Substitutions in a minibinder against the ferric uptake regulation protein

The target is the ferric uptake regulation protein from Desulfovibrionaceae.

Target sequence: MSFITDIMKTAEQVFIEFLKENNLSMTPQRKIIVETFLETEGHFSAERLCGLVKGKASEIGQATIYRTLKLLVDSGLAESIEVGDGSALYEHSYGHDHHDHLICVHCNRKIEIYDDAIEKRQEEVASELGFKLTRHRMYLFGICPECAGQES

Starting binder sequence: SPRRKRRIRRLKREFSRQLLTLQKAFEKAARKIKDKRKKRKARFYAKVTKLARPNAQKHFDDLLKTDDNEGLEKLVREVEQFIHELRKTLRKLQ

Folding the sequences together gives this model.
Amino acid sequence: MSFITDIMKTAEQVFIEFLKENNLSMTPQRKIIVETFLETEGHFSAERLCGLVKGKASEIGQATIYRTLKLLVDSGLAESIEVGDGSALYEHSYGHDHHDHLICVHCNRKIEIYDDAIEKRQEEVASELGFKLTRHRMYLFGICPECAGQES
Amino acid sequence: SPRRKRRIRRLKREFSRQLLTLQKAFEKAARKIKDKRKKRKARFYAKVTKLARPNAQKHFDDLLKTDDNEGLEKLVREVEQFIHELRKTLRKLQ
Repeated sequence: MSFITDIMKTAEQVFIEFLKENNLSMTPQRKIIVETFLETEGHFSAERLCGLVKGKASEIGQATIYRTLKLLVDSGLAESIEVGDGSALYEHSYGHDHHDHLICVHCNRKIEIYDDAIEKRQEEVASELGFKLTRHRMYLFGICPECAGQES
Repeated sequence: SPRRKRRIRRLKREFSRQLLTLQKAFEKAARKIKDKRKKRKARFYAKVTKLARPNAQKHFDDLLKTDDNEGLEKLVREVEQFIHELRKTLRKLQ
């Protein structure tokens, strides 16, 4: 069993402790929802999570999924992110930092990027200007290989 | 080999120390932060880091019993990446 797999189990264990502190338990339905949430990368809506959960266990109702998602947010395992139209997107807090994106201007394909040199340079630029960098979000816009091939 | 075992024990000790330092830093941040979302995130990472430390030690202990060099390099990369992400998260919370 890999170290990464053990860390995912650790995050789930921390959530179980949160449930216990609030006089709740990790029910079988809650477990399916949490596992589905942890498997889902990037930003997603509650509706997308509902679809994924119901694909695994159709008997789980929307109300249970939304209540569990609220518990995930309250525990710190999930973050909710308000988008421009007032709706919310969700992502798990554990072990990811995919705020930098490469976006195709033609098809809107998004590729999350992580590069140590880019991260280091962002911190250096902030420090050179006297800032303590607390967070960043970077978007790179261009043309994906598929769209570039169609333009020729 | 004796050199390989000394390297594994050194890595285990060094990563354990780094994880303990990060655990304490997250705990300190959780006490100082006023923002409710950041405070919850700091508390979450403090707990995950606390539990991750013995997990990492166990993985290195298991490798002491084998000659799996590819597994050793994979473990080192995974622990290094985990520590990197923890440090990045801690900086964002401060």

All structures and binding effects described here are computed predictions, not measurements.

When introduced into the starting binder, Arg37Gln + Glu78Phe is predicted to impair binding. Gln37 hydrogen bonds to the backbone of target Ser80, which the arginine only grazed, and Phe78 keeps the contact with target Ile4 while reaching Tyr114. These added contacts do not explain the decline.

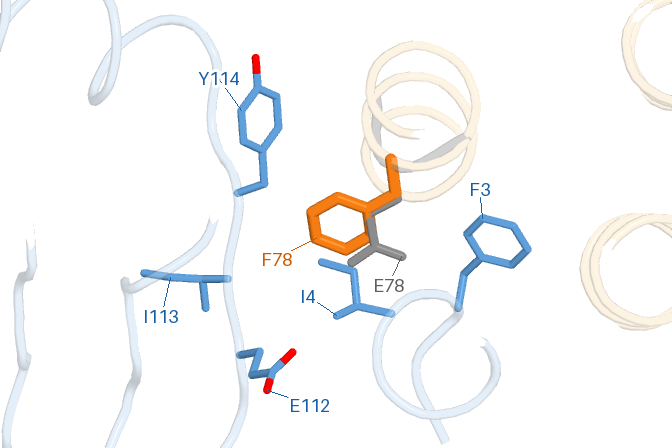
Glu78Phe near target Phe3, Ile4 and Tyr114, with the old binder laid onto the new pose, the old side chain gray, the new one orange and target residues blue. Dashes in these pictures mark polar contacts in a single prediction; the text goes by what most predictions agree on, which may be fewer bonds.

Following Glu78Asp, the modelled complex is about as stable as the starting one. The shorter acid on helix 3 still rests against target Ile4, so that contact seems not to need glutamate's length. The starting binder remains the current lead.

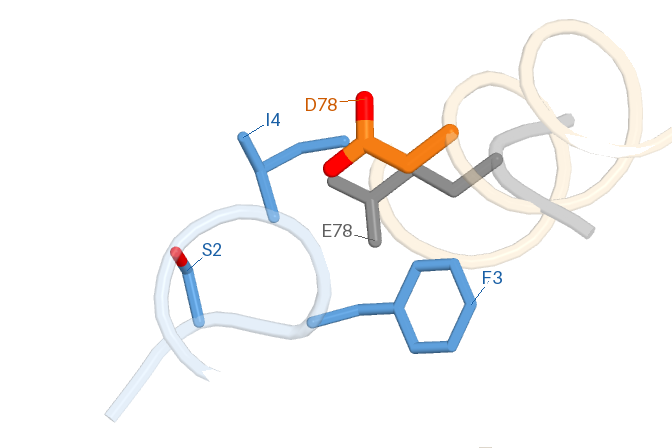
Glu78Asp beside target Ser2, Phe3 and Ile4.

Predicted binding after Leu51Ile + Asn55Glu is worse than that of the current lead. On helix 2, Ile51 retains target Thr10 but loses Gln13. Glu55 gives up the asparagine's hydrogen bond to target Thr10 and brings a negative charge near Asp6. Either substitution could be responsible.

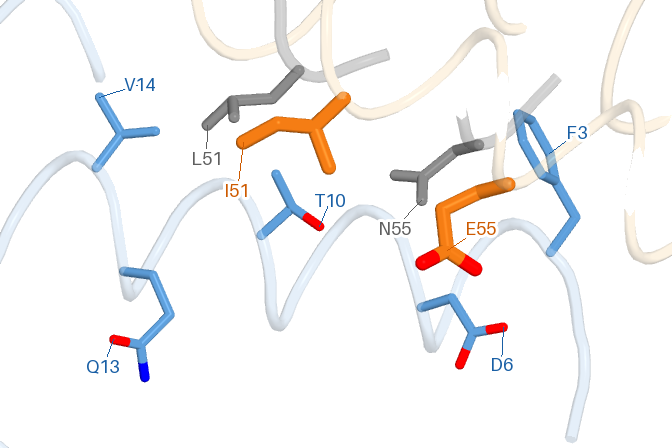
Leu51Ile + Asn55Glu with target Asp6, Thr10 and Gln13.

With Val48Leu + Glu80Arg, predicted affinity improves. Leu48, on helix 2, stays against target Thr10 and Tyr94 and exchanges Val14 for Ala11. Arg80, on helix 3, only brushes target Tyr114, where the glutamate had no lasting contact. The longer leucine may fit this largely nonpolar patch better, although its effect is not isolated. This variant becomes the current lead.

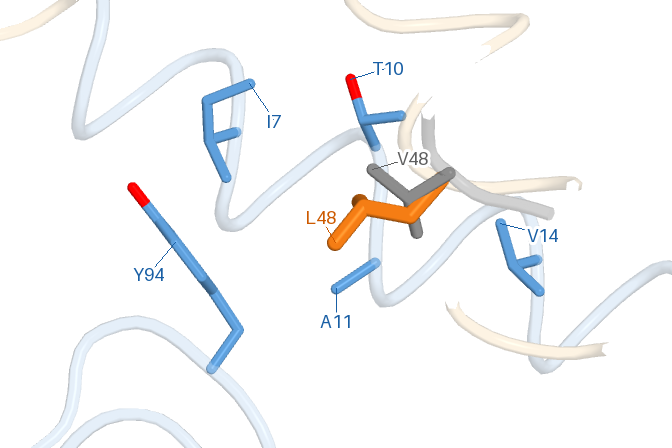
Val48Leu among target Thr10, Ala11, Val14 and Tyr94.

Introduced into this new lead, Glu85Thr has essentially no predicted effect on binding. The helix 3 glutamate lay against target His98 and hydrogen bonded to it, whereas threonine only skims the stretch from Ser93 to His96. Binder Arg40 also loses its packing against target Asp74. The His98 bond appears dispensable, but the lead keeps Glu85.

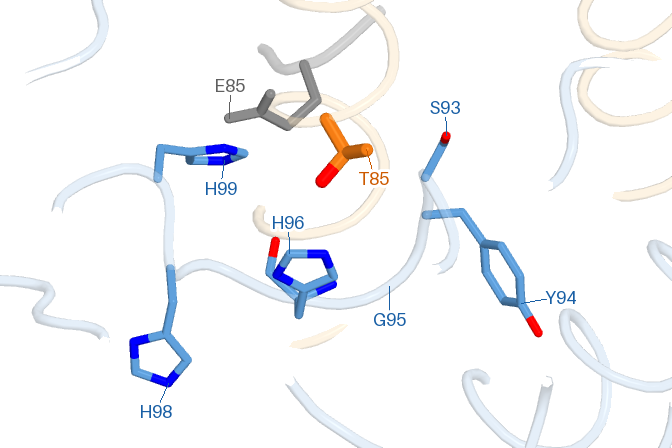
Glu85Thr near target Ser93, Tyr94, His96 and His98.

Following Asn55Asp, the computed complex is about equally stable, and the lead is unchanged. The hydrogen bond to target Thr10 disappears and a carboxylate sits near target Asp6. Glu55 did the same, so these changes alone probably do not account for that earlier variant's decline.

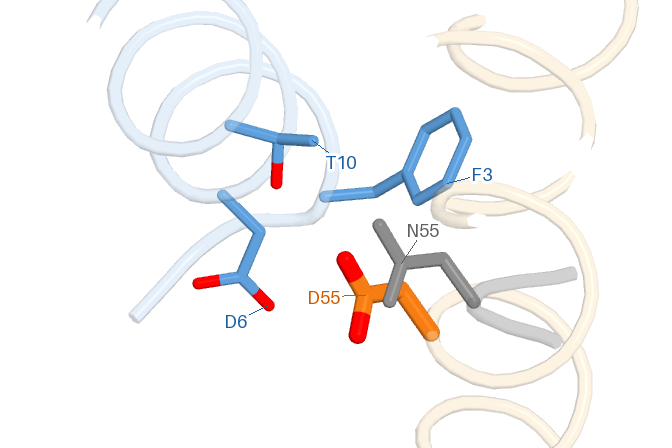
Asn55Asp with target Phe3, Asp6 and Thr10.

Expected binding after Glu78Gln + Gln81Arg is on par with that of the current lead. Gln78 still lies against target Phe3 and Ile4 but loses a hydrogen bond to the Phe3 backbone. Arg81 makes only glancing contact with target Tyr114, where the glutamine packed. Gains and losses along helix 2 may offset each other, and neither substitution is kept.

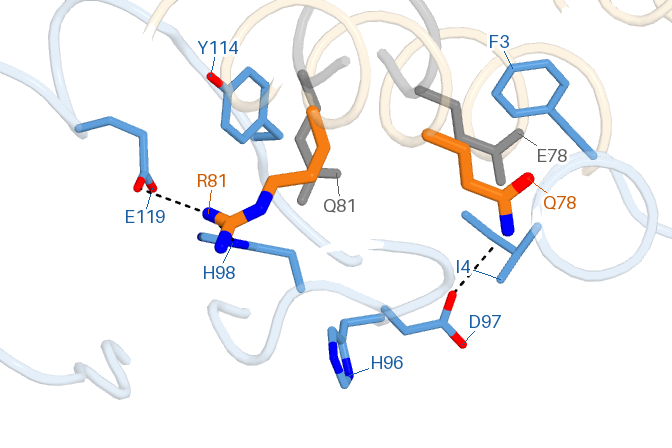
Glu78Gln + Gln81Arg with target Phe3, Ile4, His96, His98 and Tyr114.

With Lys47Trp, predicted affinity worsens. Both side chains reach from helix 2 to target Val14, but only lysine forms a salt bridge with target Glu21. The indole gains no new partner, so losing the charge pair is the likely cost.

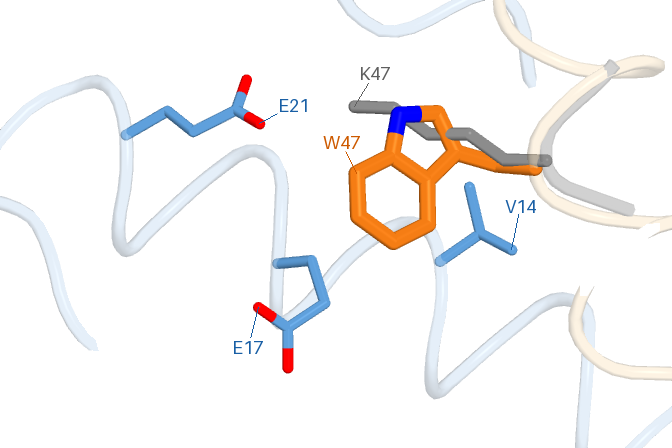
Lys47Trp beside target Val14, Glu17 and Glu21.

When introduced into the current lead, Lys41Arg is predicted to improve binding. This helix 2 arginine preserves the lysine's packing and salt bridge with Glu79, on a target strand, and adds a hydrogen bond to the backbone of Gly76 in the adjoining loop. Its broad guanidinium group plausibly helps by serving both partners at once. Elsewhere, binder Lys92 pairs with target Glu91, while binder Tyr45 and Phe82 let go of target Ser93 and Tyr94, respectively. Arg41 is carried forward.

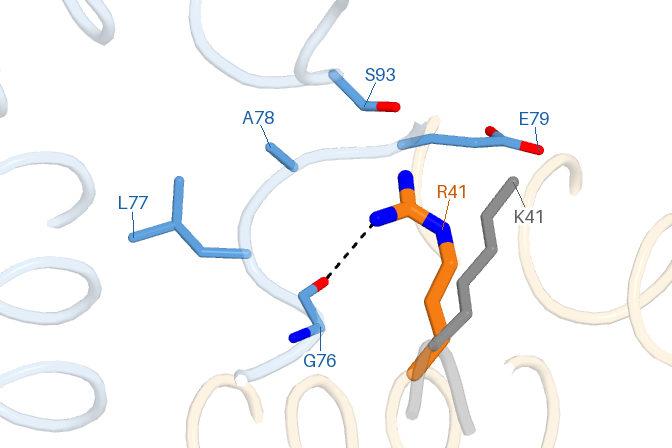
Lys41Arg with target Gly76, Leu77, Ala78 and Glu79.

Following Leu48Phe + Ala52Val, the modelled complex is about as stable as the current lead's. Phe48 adds target Ile7 to the leucine's contacts, and Val52 settles against target Phe3 and Thr10, whereas alanine hardly reached the surface. This face of helix 2 seems to accept more bulk without profiting from it, and the pair is not kept.

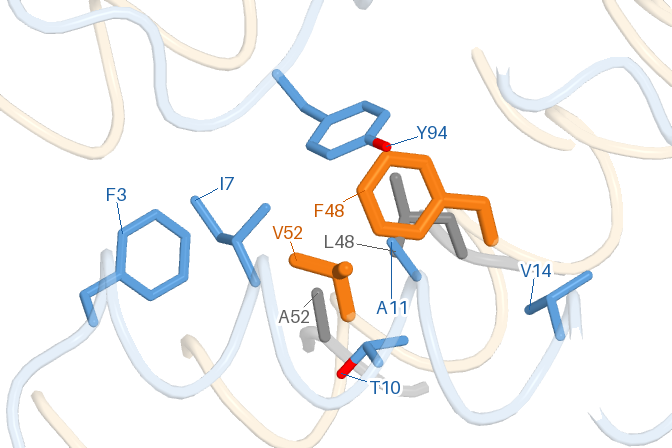
Leu48Phe + Ala52Val among target Phe3, Ile7, Thr10, Ala11 and Tyr94.

Predicted binding after Leu75Tyr + Glu85Asp is far worse than that of the current lead. On helix 3, Tyr75 still meets target Phe3, while Asp85 loses the glutamate's contact with target His96 in this lead and scarcely reaches Gly95. The binder shifts, and despite some new contacts, its Phe44, Leu48 and Ala56 part from target Ala11, Tyr94 and Phe3, respectively. Disturbed hydrophobic packing may explain the large drop, but either substitution could drive it.

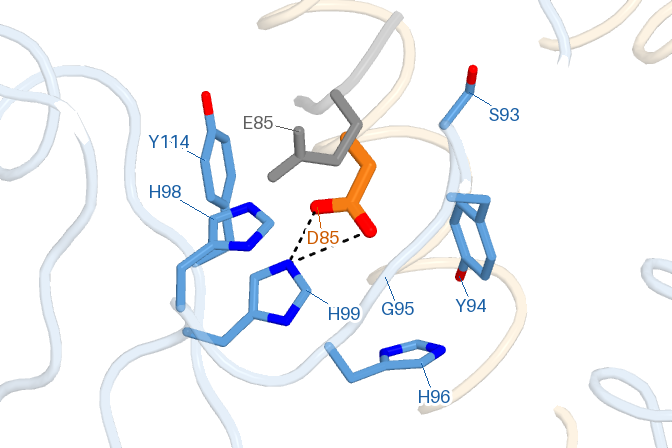
Glu85Asp near target Tyr94, Gly95 and His96.

With Glu85Lys, computed affinity worsens. The lysine leaves target His96 for Ser93 and Asp97, binder Tyr45 and Leu48 both lose target Tyr94, and binder Gln81 loses target His98. Since threonine was tolerated here in an earlier lead, this rearrangement is a likelier cause than simply removing the acid.

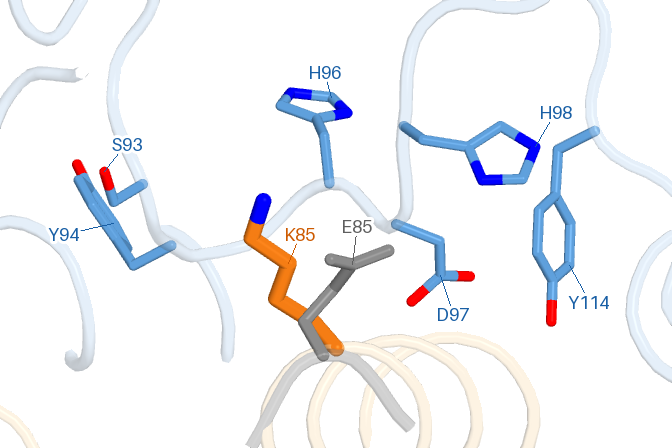
Glu85Lys with target Ser93, Tyr94, His96 and Asp97.

Introduced together, Arg40Asn + Asn55Leu are predicted to improve binding. On helix 2, Asn40 replaces a salt bridge to target Asp74 with a hydrogen bond to that residue's backbone. Leu55 trades the hydrogen bond to target Thr10 for packing against Asp6. Binder Phe44 also gains target Ser75, and binder Lys92 pairs with target Glu79. The helix may sit more snugly, though the credit cannot be divided. Both substitutions enter the current lead.

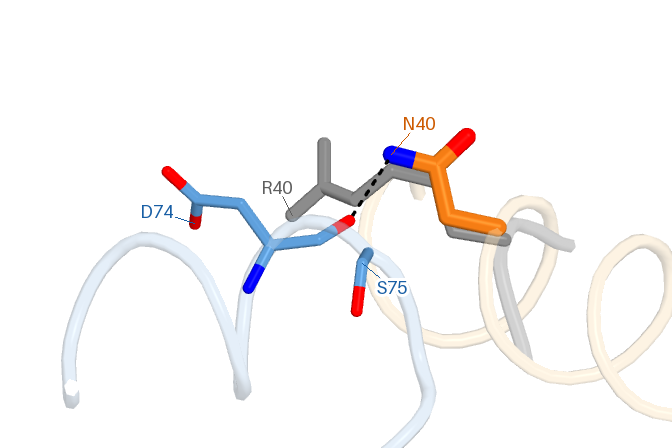
Arg40Asn beside target Asp74 and Ser75.

Following Arg43Lys, the predicted stability of the complex is about the same. Neither side chain makes a persistent target contact from this helix 2 position, and the charge is conserved. The lead keeps Arg43.

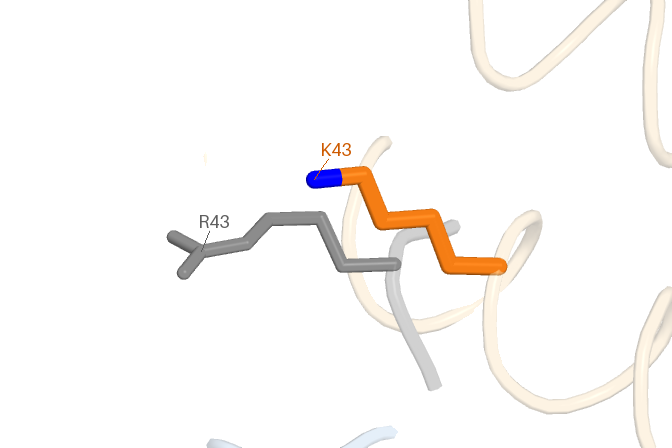
Arg43Lys, with no target residue close enough to be drawn.

Modelled binding after Asn40Lys is worse than that of the current lead. Lysine loses the backbone hydrogen bond to target Asp74 and only skims Asp74, Ser75 and Gly76, while binder Phe44 loses target Ser75. A short amide apparently suits this end of the target helix better than a long, flexible cation.

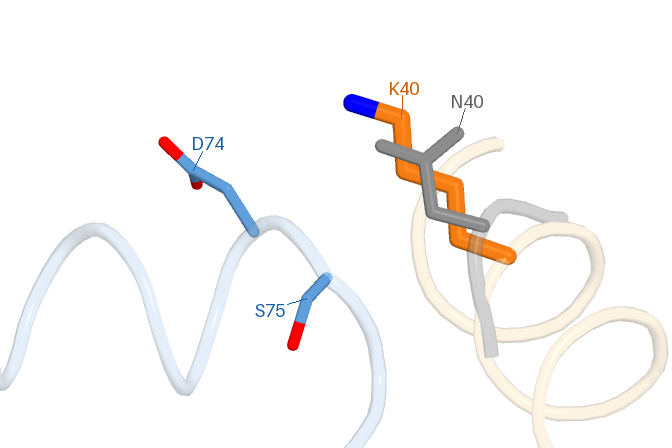
Asn40Lys beside target Asp74 and Ser75.

With Phe44Ile + Leu48Phe, predicted affinity falls sharply. Ile44 retains target Val14 and Leu77 but loses Ala11, Ser75 and Gly76, which the ring also covered. Phe48 spreads onto target Val14, Leu77 and Tyr94, and binder Tyr45 gains hydrogen bonds to the target backbone, without making up the difference. Because Phe48 was tolerated alongside Val52, suspicion falls on losing the ring at position 44, though no variant isolates it.

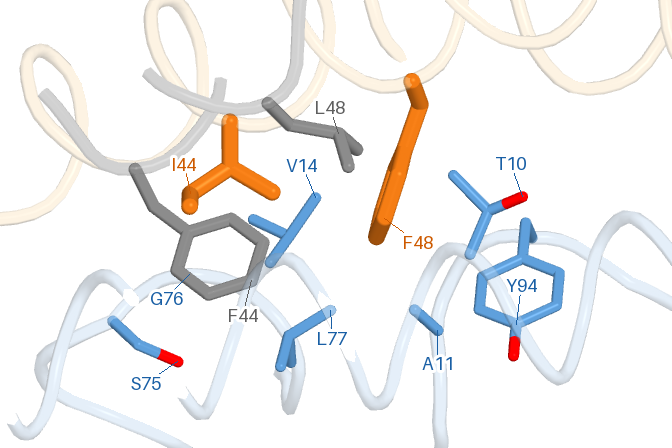
Phe44Ile + Leu48Phe among target Ala11, Val14, Ser75, Gly76, Leu77 and Tyr94.

The best design overall carries Arg40Asn + Lys41Arg + Val48Leu + Asn55Leu + Glu80Arg. It is predicted to bind far better than the starting binder, and its interface is modelled with confidence.

Final sequence: SPRRKRRIRRLKREFSRQLLTLQKAFEKAARKIKDKRKKNRARFYAKLTKLARPLAQKHFDDLLKTDDNEGLEKLVREVRQFIHELRKTLRKLQ

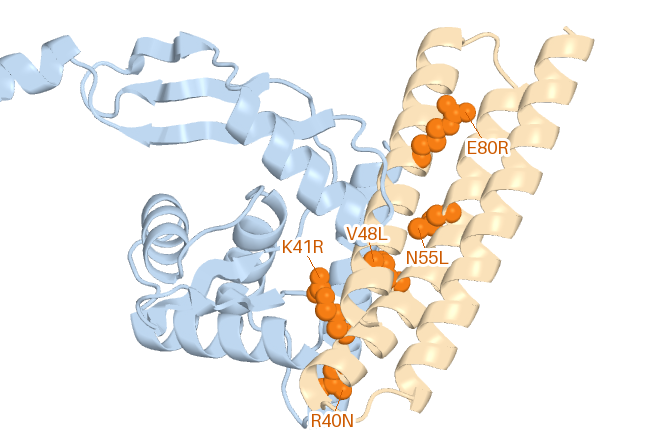
The whole final complex, with the target pale blue, the binder pale orange and side chains that differ from the start as orange spheres.

Against this target, the predictions favor a hydrophobic core with well-placed polar groups around it. On binder helix 2, that means an aromatic Phe44 spanning target Ala11, Val14 and Ser75 to Leu77, with Leu48, Leu51 and Leu55 along the target helix bearing Asp6, Thr10 and Ala11. Binder Ala56, His59, Leu75, Val79 and Phe82 surround target Phe3, though none was varied alone. At the edges, the favored binder residues are Asn40 for the backbone of target Asp74, Arg41 for target Gly76 and Glu79, and Lys47 for target Glu21.

The predictions tolerate modest changes at binder positions 43 and 78, and threonine at 85. They disfavor lysine at 40 or 85, tryptophan at 47 and, most strongly, the pairs Phe44Ile + Leu48Phe and Leu75Tyr + Glu85Asp. Extra bulk and extra contacts bring no reliable predicted gain, and preserving the core packing appears to matter more.